# Antibody Fv variants against a Pseudomonas PepSY domain-containing protein

This site on a PepSY domain-containing protein from Pseudomonas mixes nonpolar side chains with charged ones and with exposed backbone, spread over strands, loops and a helix. A binder has to cover the nonpolar surface while compensating the polar groups for the water it displaces.

Target sequence: MWKLTIFLAALGSANLAFADAQCTRADRSTWQLESIFRSAMKQQGYRITKFRVTPGNCYEIYAFDRSSDRVELYFHPVTFALVKAEPVLRR

Starting Fv: VH: EVQLVQSGAEVKKPGASVKVSCKASGYTFTSYYIHWVRQAPGQGLEWIGGIIIYLGDTIYRRKFQGRVTMTADTSTSTVYMELSSLRSEDTAVYYCARQEPPDLLYWGQGTLVTVSS VL: DVQVTQSPSSLSASVGDRVTITCRSSQSQQFLGLKSLVSWYLHKPGKAPQLLIYEISNRASGVPDRFSGSGSGTDFTLTISSLQPEDFATYYCMQSLGNIFTFGQGTKVEIK

Modelled complex:
């Protein structure tokens, strides 16, 4: 039992909906364009391999950083602040 | 529950360094920024910088660039802020805080650093 | 660096008063698409700062309804609709730009 939110289905999976970072409550019409976000990430040295919008209203990327290490990062879609980072291939 | 517990008060002489610790619990330590904020006597809050542990990335306010170093020990879930070449104006209460989108929701109890000759 | 200025620097008020504090940021630089947001903090001596308002107008968990935030552009306002004894404190706005933060100089709210 691992309910951090009241939205969980009784599936027993860890870190489903409530594991995702919560980035913003701002209306999606106020978000910056994905293309501008991708340009910002490229200038910071990230090479994006996958992009999506999460249930928590984050711009989530899978990317390689400047050291060519794989990262999973969550960004605020209005400010482009880095909200959360997860290891992708840690053992 | 998220908790940030800081090291005890320090007294230092001008020119020395201080290293303040912030032990985190109740969340995935490596995934989020920890920031440092200080308040000198009679002054307002001042952001110093932050670190996101998994990436090893640091951001320092330009005023502190070259004097501040933020590091972490993942085995103890502890962030350190080291401030060098101390001056009397560095006397302040130093806080660590965890960024909770997009703001500083969780704070340590504060650490008084006194710099006097 | 972004400058953030609060007004007033201090004020005296009585329990039950409506208090308004304003925050004005210098024109923020917008590099790489970064945009700023504003939050508000309460700080009492001997205690850690407490988040009151985030993303301009959202109350943090457990913050009473008497606190509200508004604003746009460079001008932002914190309002306390009916001041309570526990509200005498120093209030700070904070501008976030990416993961960089700038606090206003603070507004001390004192008992009249």
């Amino acid at each position: 039992m691992w309910k951090l939110t009241i939205f969980l289905a009784a599936l027993g999976s860890a870190n489903l909906a409530f594991a995702d970072a919560q980035c913003t409550r701002a209306d999606r019409s106020t978000w910056q364009l994905e293309s501008i976000f991708r340009s910002a990430m490229k200038q910071q040295g990230y090479r994006i391999t996958k992009f999506r919008v999460t249930p928590g209203n984050c711009y989530e990327i899978y990317a390689f950083d400047r050291s060519s290490d794989r990262v999973e990062l969550y960004f605020h879609p209005v400010t482009f602040a880095l909200v959360k980072a997860e290891p992708v291939l840690r053992r | 529950e998220v908790q940030l517990v800081q090291s005890g008060a320090e007294v230092k002489k001008p020119g020395a360094s201080v290293k303040v610790s912030c032990k985190a619990s109740g969340y995935t330590f490596t995934s989020y920024y920890i920031h440092w904020v200080r308040q000198a006597p009679g002054q307002g809050l001042e952001w110093i910088g932050g670190i996101i542990i998994y990436l090893g990335d640091t951001i320092y306010r330009r005023k502190f660039q070259g004097r501040v170093t933020m590091t972490a020990d993942t085995s103890t879930s502890t962030v350190y802020m080291e401030l060098s070449s101390l001056r009397s104006e560095d006397t302040a209460v130093y806080y660590c805080a965890r960024q909770e989108p997009p703001d500083l929701l969780y704070w340590g109890q504060g650490t008084l650093v006194t710099v006097s000759s | 660096d972004v400058q953030v200025t609060q007004s007033p620097s201090s004020l005296s008020a009585s329990v039950g008063d409506r208090v308004t504090i304003t925050c004005r940021s210098s024109q923020s630089q917008q590099f790489l698409g970064l945009k700023s947001l504003v939050s508000w903090y309460l700080h009492k001596p001997g205690k850690a700062p407490q988040l009151l308002i985030y993303e301009i107008s959202n109350r943090a968990s457990g913050v009473p309804d008497r606190f509200s935030g508004s604003g746009s552009g460079t001008d932002f306002t914190l309002t306390i609709s009916s001041l309570q004894p526990e509200d005498f404190a120093t209030y700070y706005c904070m501008q976030s730009l990416g993961n960089i933060f700038t606090f206003g100089q603070g507004t001390k709210v004192e008992i009249k």

Binder residues are marked HC (heavy chain) or LC (light chain) and are numbered sequentially along each chain, not by an antibody scheme. All structures and binding effects here are computed, and however reasonable they look, none has been measured.

1. LC Y54D replaces a framework tyrosine that hydrogen-bonds to target Arg25. Predicted affinity is about the same, so the starting design is kept. The aspartate forms a salt bridge with Arg25, while elsewhere packing is gained at target Val78 and lost at Gln32, Ala40 and His76. These changes may roughly cancel.

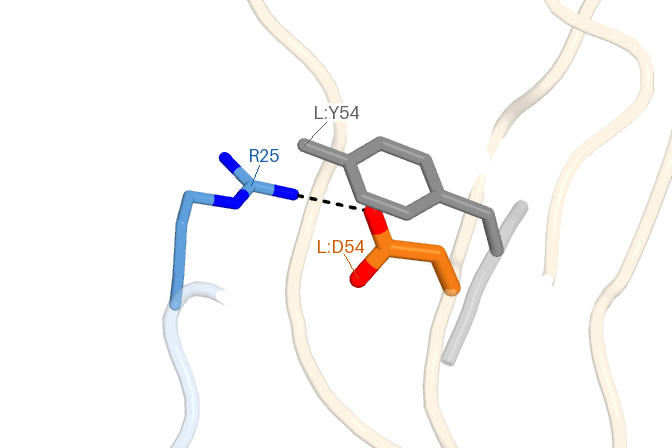
LC Y54D beside target Arg25, with the old side chain in gray, the new one in orange and the target in blue. These views use one predicted model apiece and draw its polar contacts as dashes; the text counts only contacts that most of the models share.

2. HC Y54L changes a CDR-H2 tyrosine that rests against target Glu86 and Pro87. Predicted affinity increases, and this mutant becomes the best design so far. Leucine keeps those neighbors and also reaches Ala85, although CDR-L1 loses packing at target Ala40 and Phe80. The smaller, branched side chain probably fits this strand more closely than the ring does.

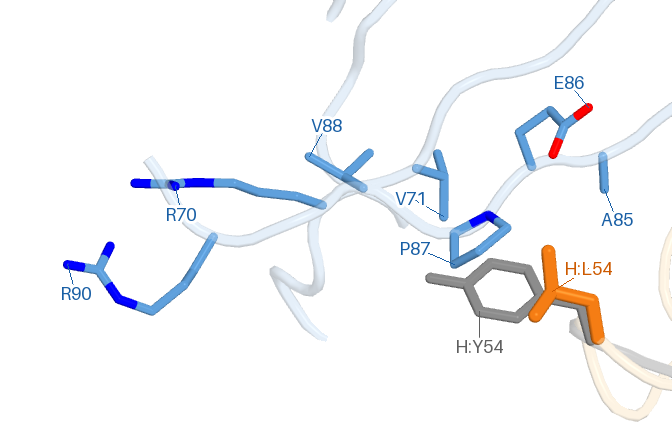
HC Y54L with target Ala85, Glu86, Pro87 and nearby residues.

3. LC E55G removes a CDR-L2 glutamate that lies against target Thr24 and hydrogen-bonds to Thr24, His76 and the backbone of Arg25. The replacement is predicted to impair binding severely and is dropped. The complex cannot be modelled reliably, so its contacts are unknown. Losing the carboxylate plausibly dismantles a polar anchor.

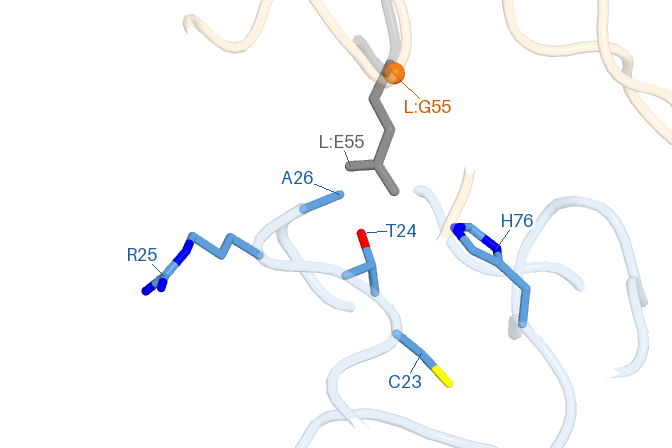
LC E55G with target Thr24, Arg25 and His76.

4. HC Y32P puts proline in place of a CDR-H1 tyrosine that lies against target Lys84. Predicted affinity is far lower, and the tyrosine stays. No dependable binding geometry emerges. Proline may both remove the packing against the lysine and distort the loop, and this mutant cannot separate those effects.

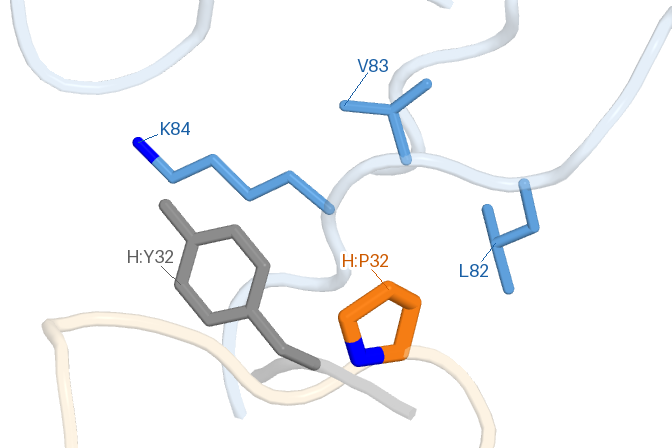
HC Y32P with target Leu82, Val83 and Lys84.

5. LC N99Y alters a CDR-L3 asparagine that contacts target Ala81 and Leu82 and hydrogen-bonds to the Leu82 backbone. It is expected to reduce affinity greatly and is not kept. The placement of the mutant on the target is uncertain, but a bulky ring probably cannot reproduce the short amide's bond.

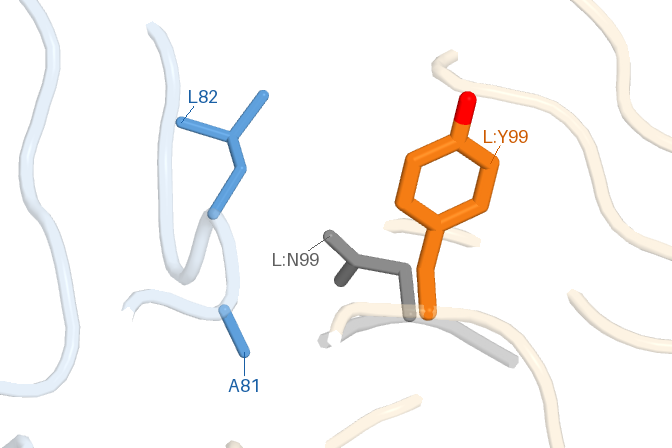
LC N99Y laid onto the earlier design's pose, beside target Ala81 and Leu82.

6. LC N99L exchanges the same asparagine, next to target Ala81 and Leu82, for a nonpolar residue of similar size. Predicted affinity decreases sharply, so asparagine remains. Again there is no trustworthy model of the complex. Since leucine fares as poorly as tyrosine, the missing hydrogen bond is a likelier cause than bulk alone.

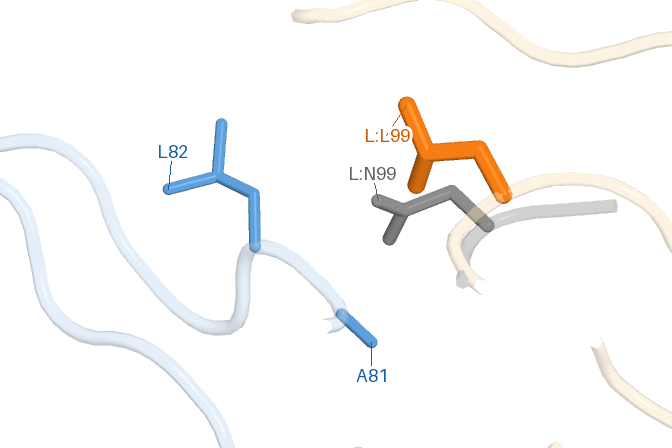
LC N99L laid onto the earlier design's pose, beside target Ala81 and Leu82.

7. HC S31I replaces a CDR-H1 serine that touches target Lys84 and bonds to the Ala85 backbone through both its main chain and its hydroxyl. Predicted affinity is lower, and serine is retained. Isoleucine keeps the main-chain bond and contacts Lys84 and Ala85. Its modest extra packing apparently does not repay the loss of the hydroxyl's bond.

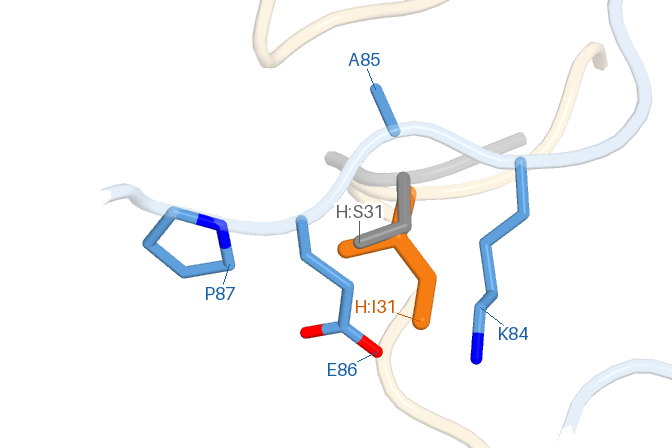
HC S31I along target Lys84 to Pro87.

8. HC P101S changes a CDR-H3 proline that sits against target Gln22, Cys23 and Val83. The replacement is expected to enhance affinity greatly and is carried forward with HC Y54L. Serine confines its packing to Cys23 and hydrogen-bonds to that residue's backbone. Satisfying this polar group seems to be worth more than the broader contact, and release from the proline ring may also help the loop settle.

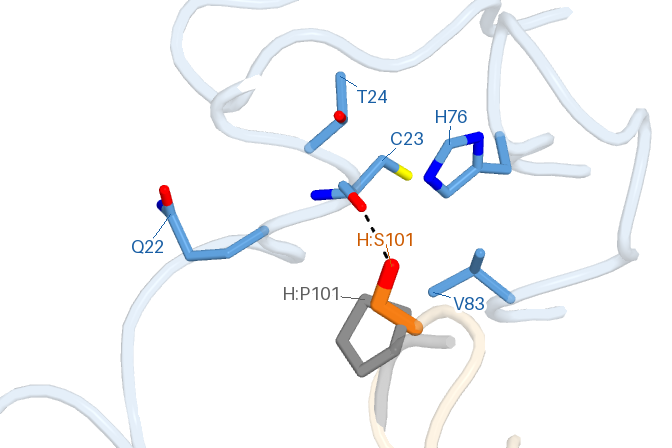
HC P101S, with the old binder laid onto the new pose, near target Gln22, Cys23 and Val83.

9. HC Y106F takes the hydroxyl off a CDR-H3 tyrosine that has no persistent contact with the target. Predicted affinity is essentially unchanged, and the replacement is not adopted. Phenylalanine makes no lasting contact either, which suggests that the hydroxyl matters little to the interface.

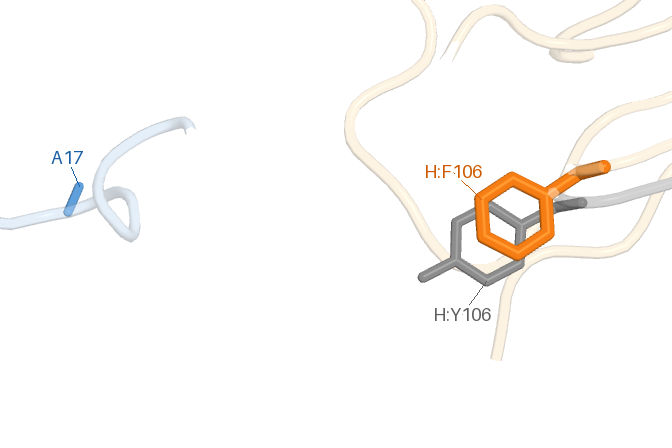
HC Y106F with target Ala17.

10. HC L54K puts a positive charge where leucine meets target Ala85, Glu86 and Pro87. Predicted affinity is much lower, so leucine stays. Lysine touches Ala85 and Pro87 but loses the contact with Glu86 and forms no salt bridge to it. Despite the nearby acid, this spot appears to reward a compact nonpolar fit.

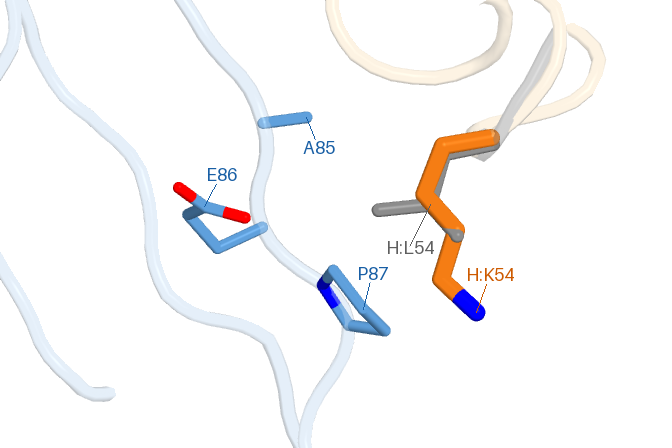
HC L54K with target Ala85, Glu86 and Pro87.

11. HC S101I swaps the serine bonded to the backbone of target Cys23 for a branched hydrocarbon. This is predicted to impair binding, and the best design so far stands. Isoleucine lies against Gln22 and Cys23 without the hydrogen bond, supporting the idea that polar pairing matters more here than added surface.

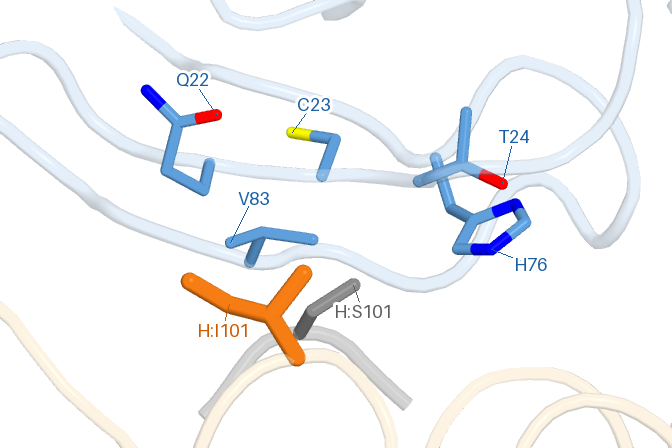
HC S101I with target Gln22, Cys23 and nearby residues.

12. HC L54Y restores the starting tyrosine where leucine contacts target Ala85, Glu86 and Pro87, now with HC Ser101 present. Predicted affinity decreases steeply, and leucine is kept. Tyrosine again meets Glu86 and Pro87 but misses Ala85, consistent with a poorer fit of the ring against the strand.

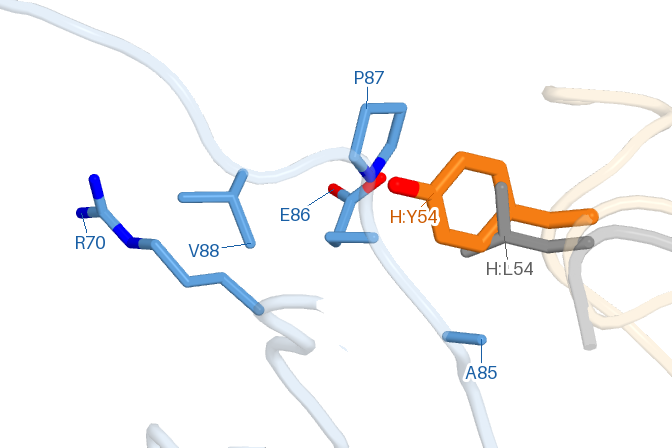
HC L54Y with target Arg70 and Ala85 to Val88.

13. LC L34G removes a CDR-L1 leucine side chain that only grazes target Gln32 in the best design so far. Predicted affinity is higher, and the replacement is carried forward. Glycine just brushes target Gln32, Val78, Thr79 and Phe80, but its neighbors' contacts change. LC Leu32 gains packing against target Ala40 and Gln44, and LC Lys35 trades packing against target Val78 for a main-chain hydrogen bond with it. A small, flexible residue probably lets the loop sit closer.

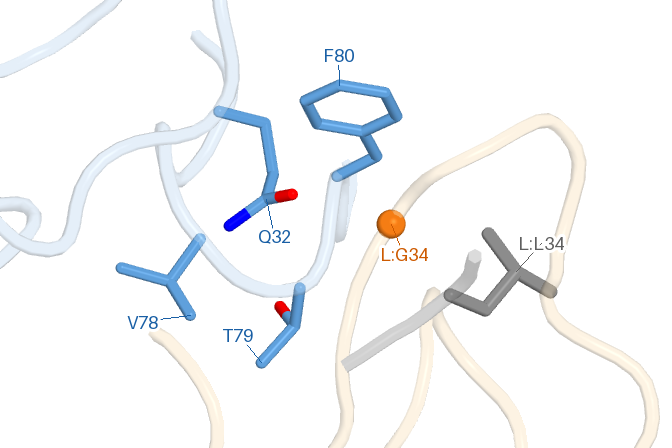
LC L34G with target Gln32, Val78, Thr79 and Phe80.

14. HC S101P returns proline to the position where serine touches target Cys23 and bonds to its backbone. The mutant has far lower predicted affinity and is set aside. Proline still contacts Cys23 but cannot donate a hydrogen bond. Its rigidity may explain why it costs more than isoleucine does.

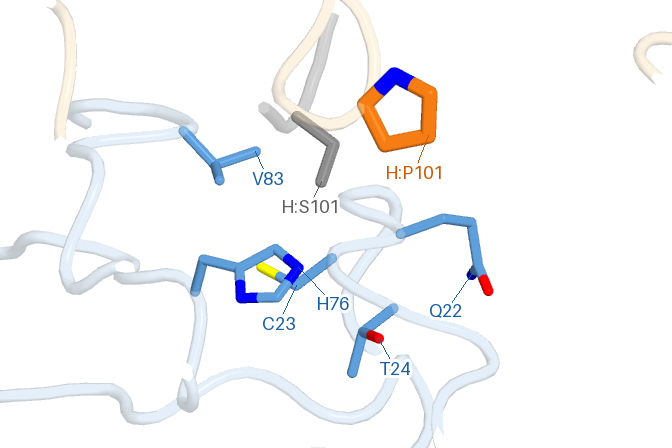
HC S101P with target Gln22, Cys23 and Thr24.

15. HC S31E introduces an acid in place of the serine that contacts target Lys84 and bonds to the Ala85 backbone. It is expected to reduce affinity, so serine remains. Glutamate keeps the main-chain bond, lies along Lys84 to Glu86 and forms a salt bridge with Lys84. However, it lacks the hydroxyl's bond and approaches the like charge of Glu86, which together probably outweigh the gain.

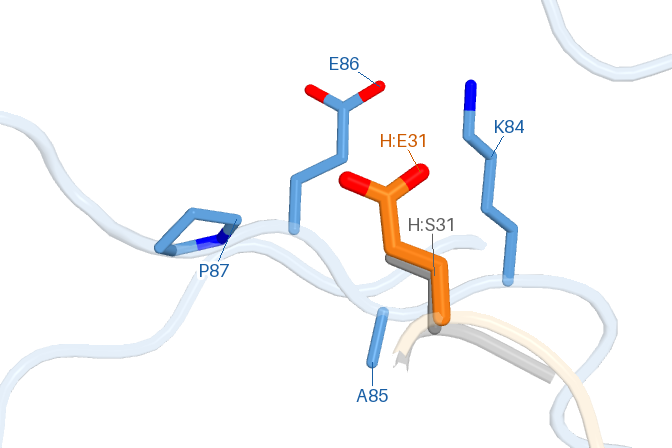
HC S31E with target Lys84, Ala85 and Glu86.

16. HC L55V shortens a CDR-H2 leucine that nestles against target Val71, Leu73 and Ala85. Predicted affinity holds about level, and leucine is retained. Valine contacts target Leu82 instead, so one nonpolar contact seems to substitute for another.

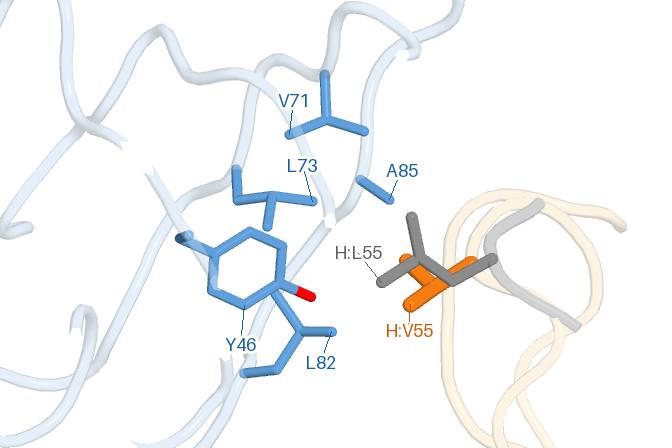
HC L55V with target Val71, Leu73, Leu82 and Ala85.

17. LC F31L replaces a CDR-L1 phenylalanine that does not consistently touch the target. There is no appreciable change in predicted affinity, and the best design so far stands. Leucine also finds no stable partner, which probably accounts for the indifference.

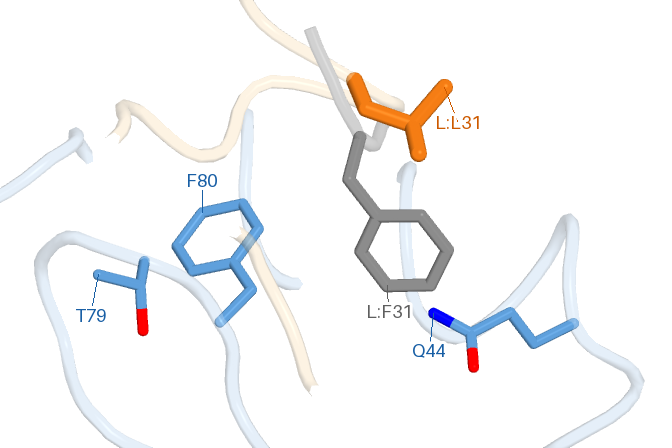
LC F31L with target Gln44, Thr79 and Phe80.

18. HC S31Y places an aromatic ring where serine meets target Lys84 and bonds to the Ala85 backbone. Predicted affinity is about the same, and serine stays. Tyrosine preserves the main-chain bond and stretches along target Lys84 to Pro87. This wider packing, free of charge repulsion, may just offset the lost side-chain bond.

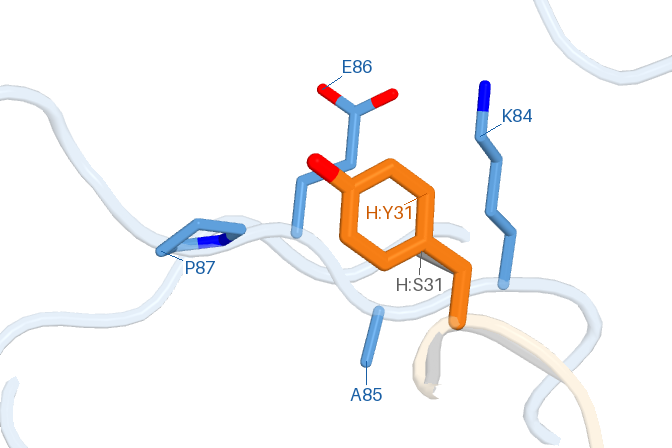
HC S31Y along target Lys84 to Pro87.

The best design overall carries HC Y54L/P101S and LC L34G. Its predicted affinity is far higher than that of the starting Fv, and its interface is modelled with confidence.

Final Fv: VH: EVQLVQSGAEVKKPGASVKVSCKASGYTFTSYYIHWVRQAPGQGLEWIGGIIILLGDTIYRRKFQGRVTMTADTSTSTVYMELSSLRSEDTAVYYCARQESPDLLYWGQGTLVTVSS VL: DVQVTQSPSSLSASVGDRVTITCRSSQSQQFLGGKSLVSWYLHKPGKAPQLLIYEISNRASGVPDRFSGSGSGTDFTLTISSLQPEDFATYYCMQSLGNIFTFGQGTKVEIK

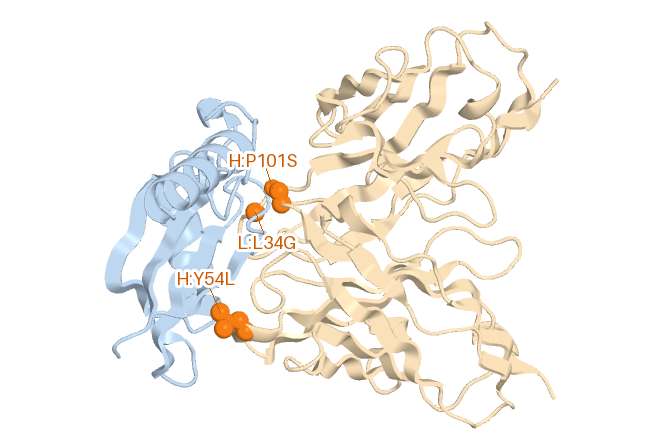
The whole final complex, with the target in pale blue, the binder in pale orange and the side chains that differ from the start as orange spheres.

The predictions favor a binder that pairs short polar side chains with the target's exposed backbone: HC Ser101 with target Cys23, LC Asn99 with target Leu82, and HC Ser31 with target Ala85, although tyrosine does about as well at HC 31. They also favor keeping LC Glu55 among target Thr24, Arg25 and His76, and HC Tyr32 against target Lys84.

For nonpolar contact, they favor leucine at HC 54 over target Ala85 to Pro87, with either leucine or valine at HC 55. HC Tyr33 and HC Ile52 cover target Leu82 but are untested. Glycine is preferred to leucine at LC 34, apparently because it helps the neighboring residues reach the target's helix and the backbone of its Val78.

The predictions disfavor tyrosine or lysine at HC 54, proline at HC 32 or HC 101, glycine at LC 55, tyrosine or leucine at LC 99, and isoleucine at HC 31 or HC 101. A new salt bridge is no assurance of a gain: aspartate at LC 54 leaves predicted affinity level, and glutamate at HC 31, close to target Glu86, lowers it.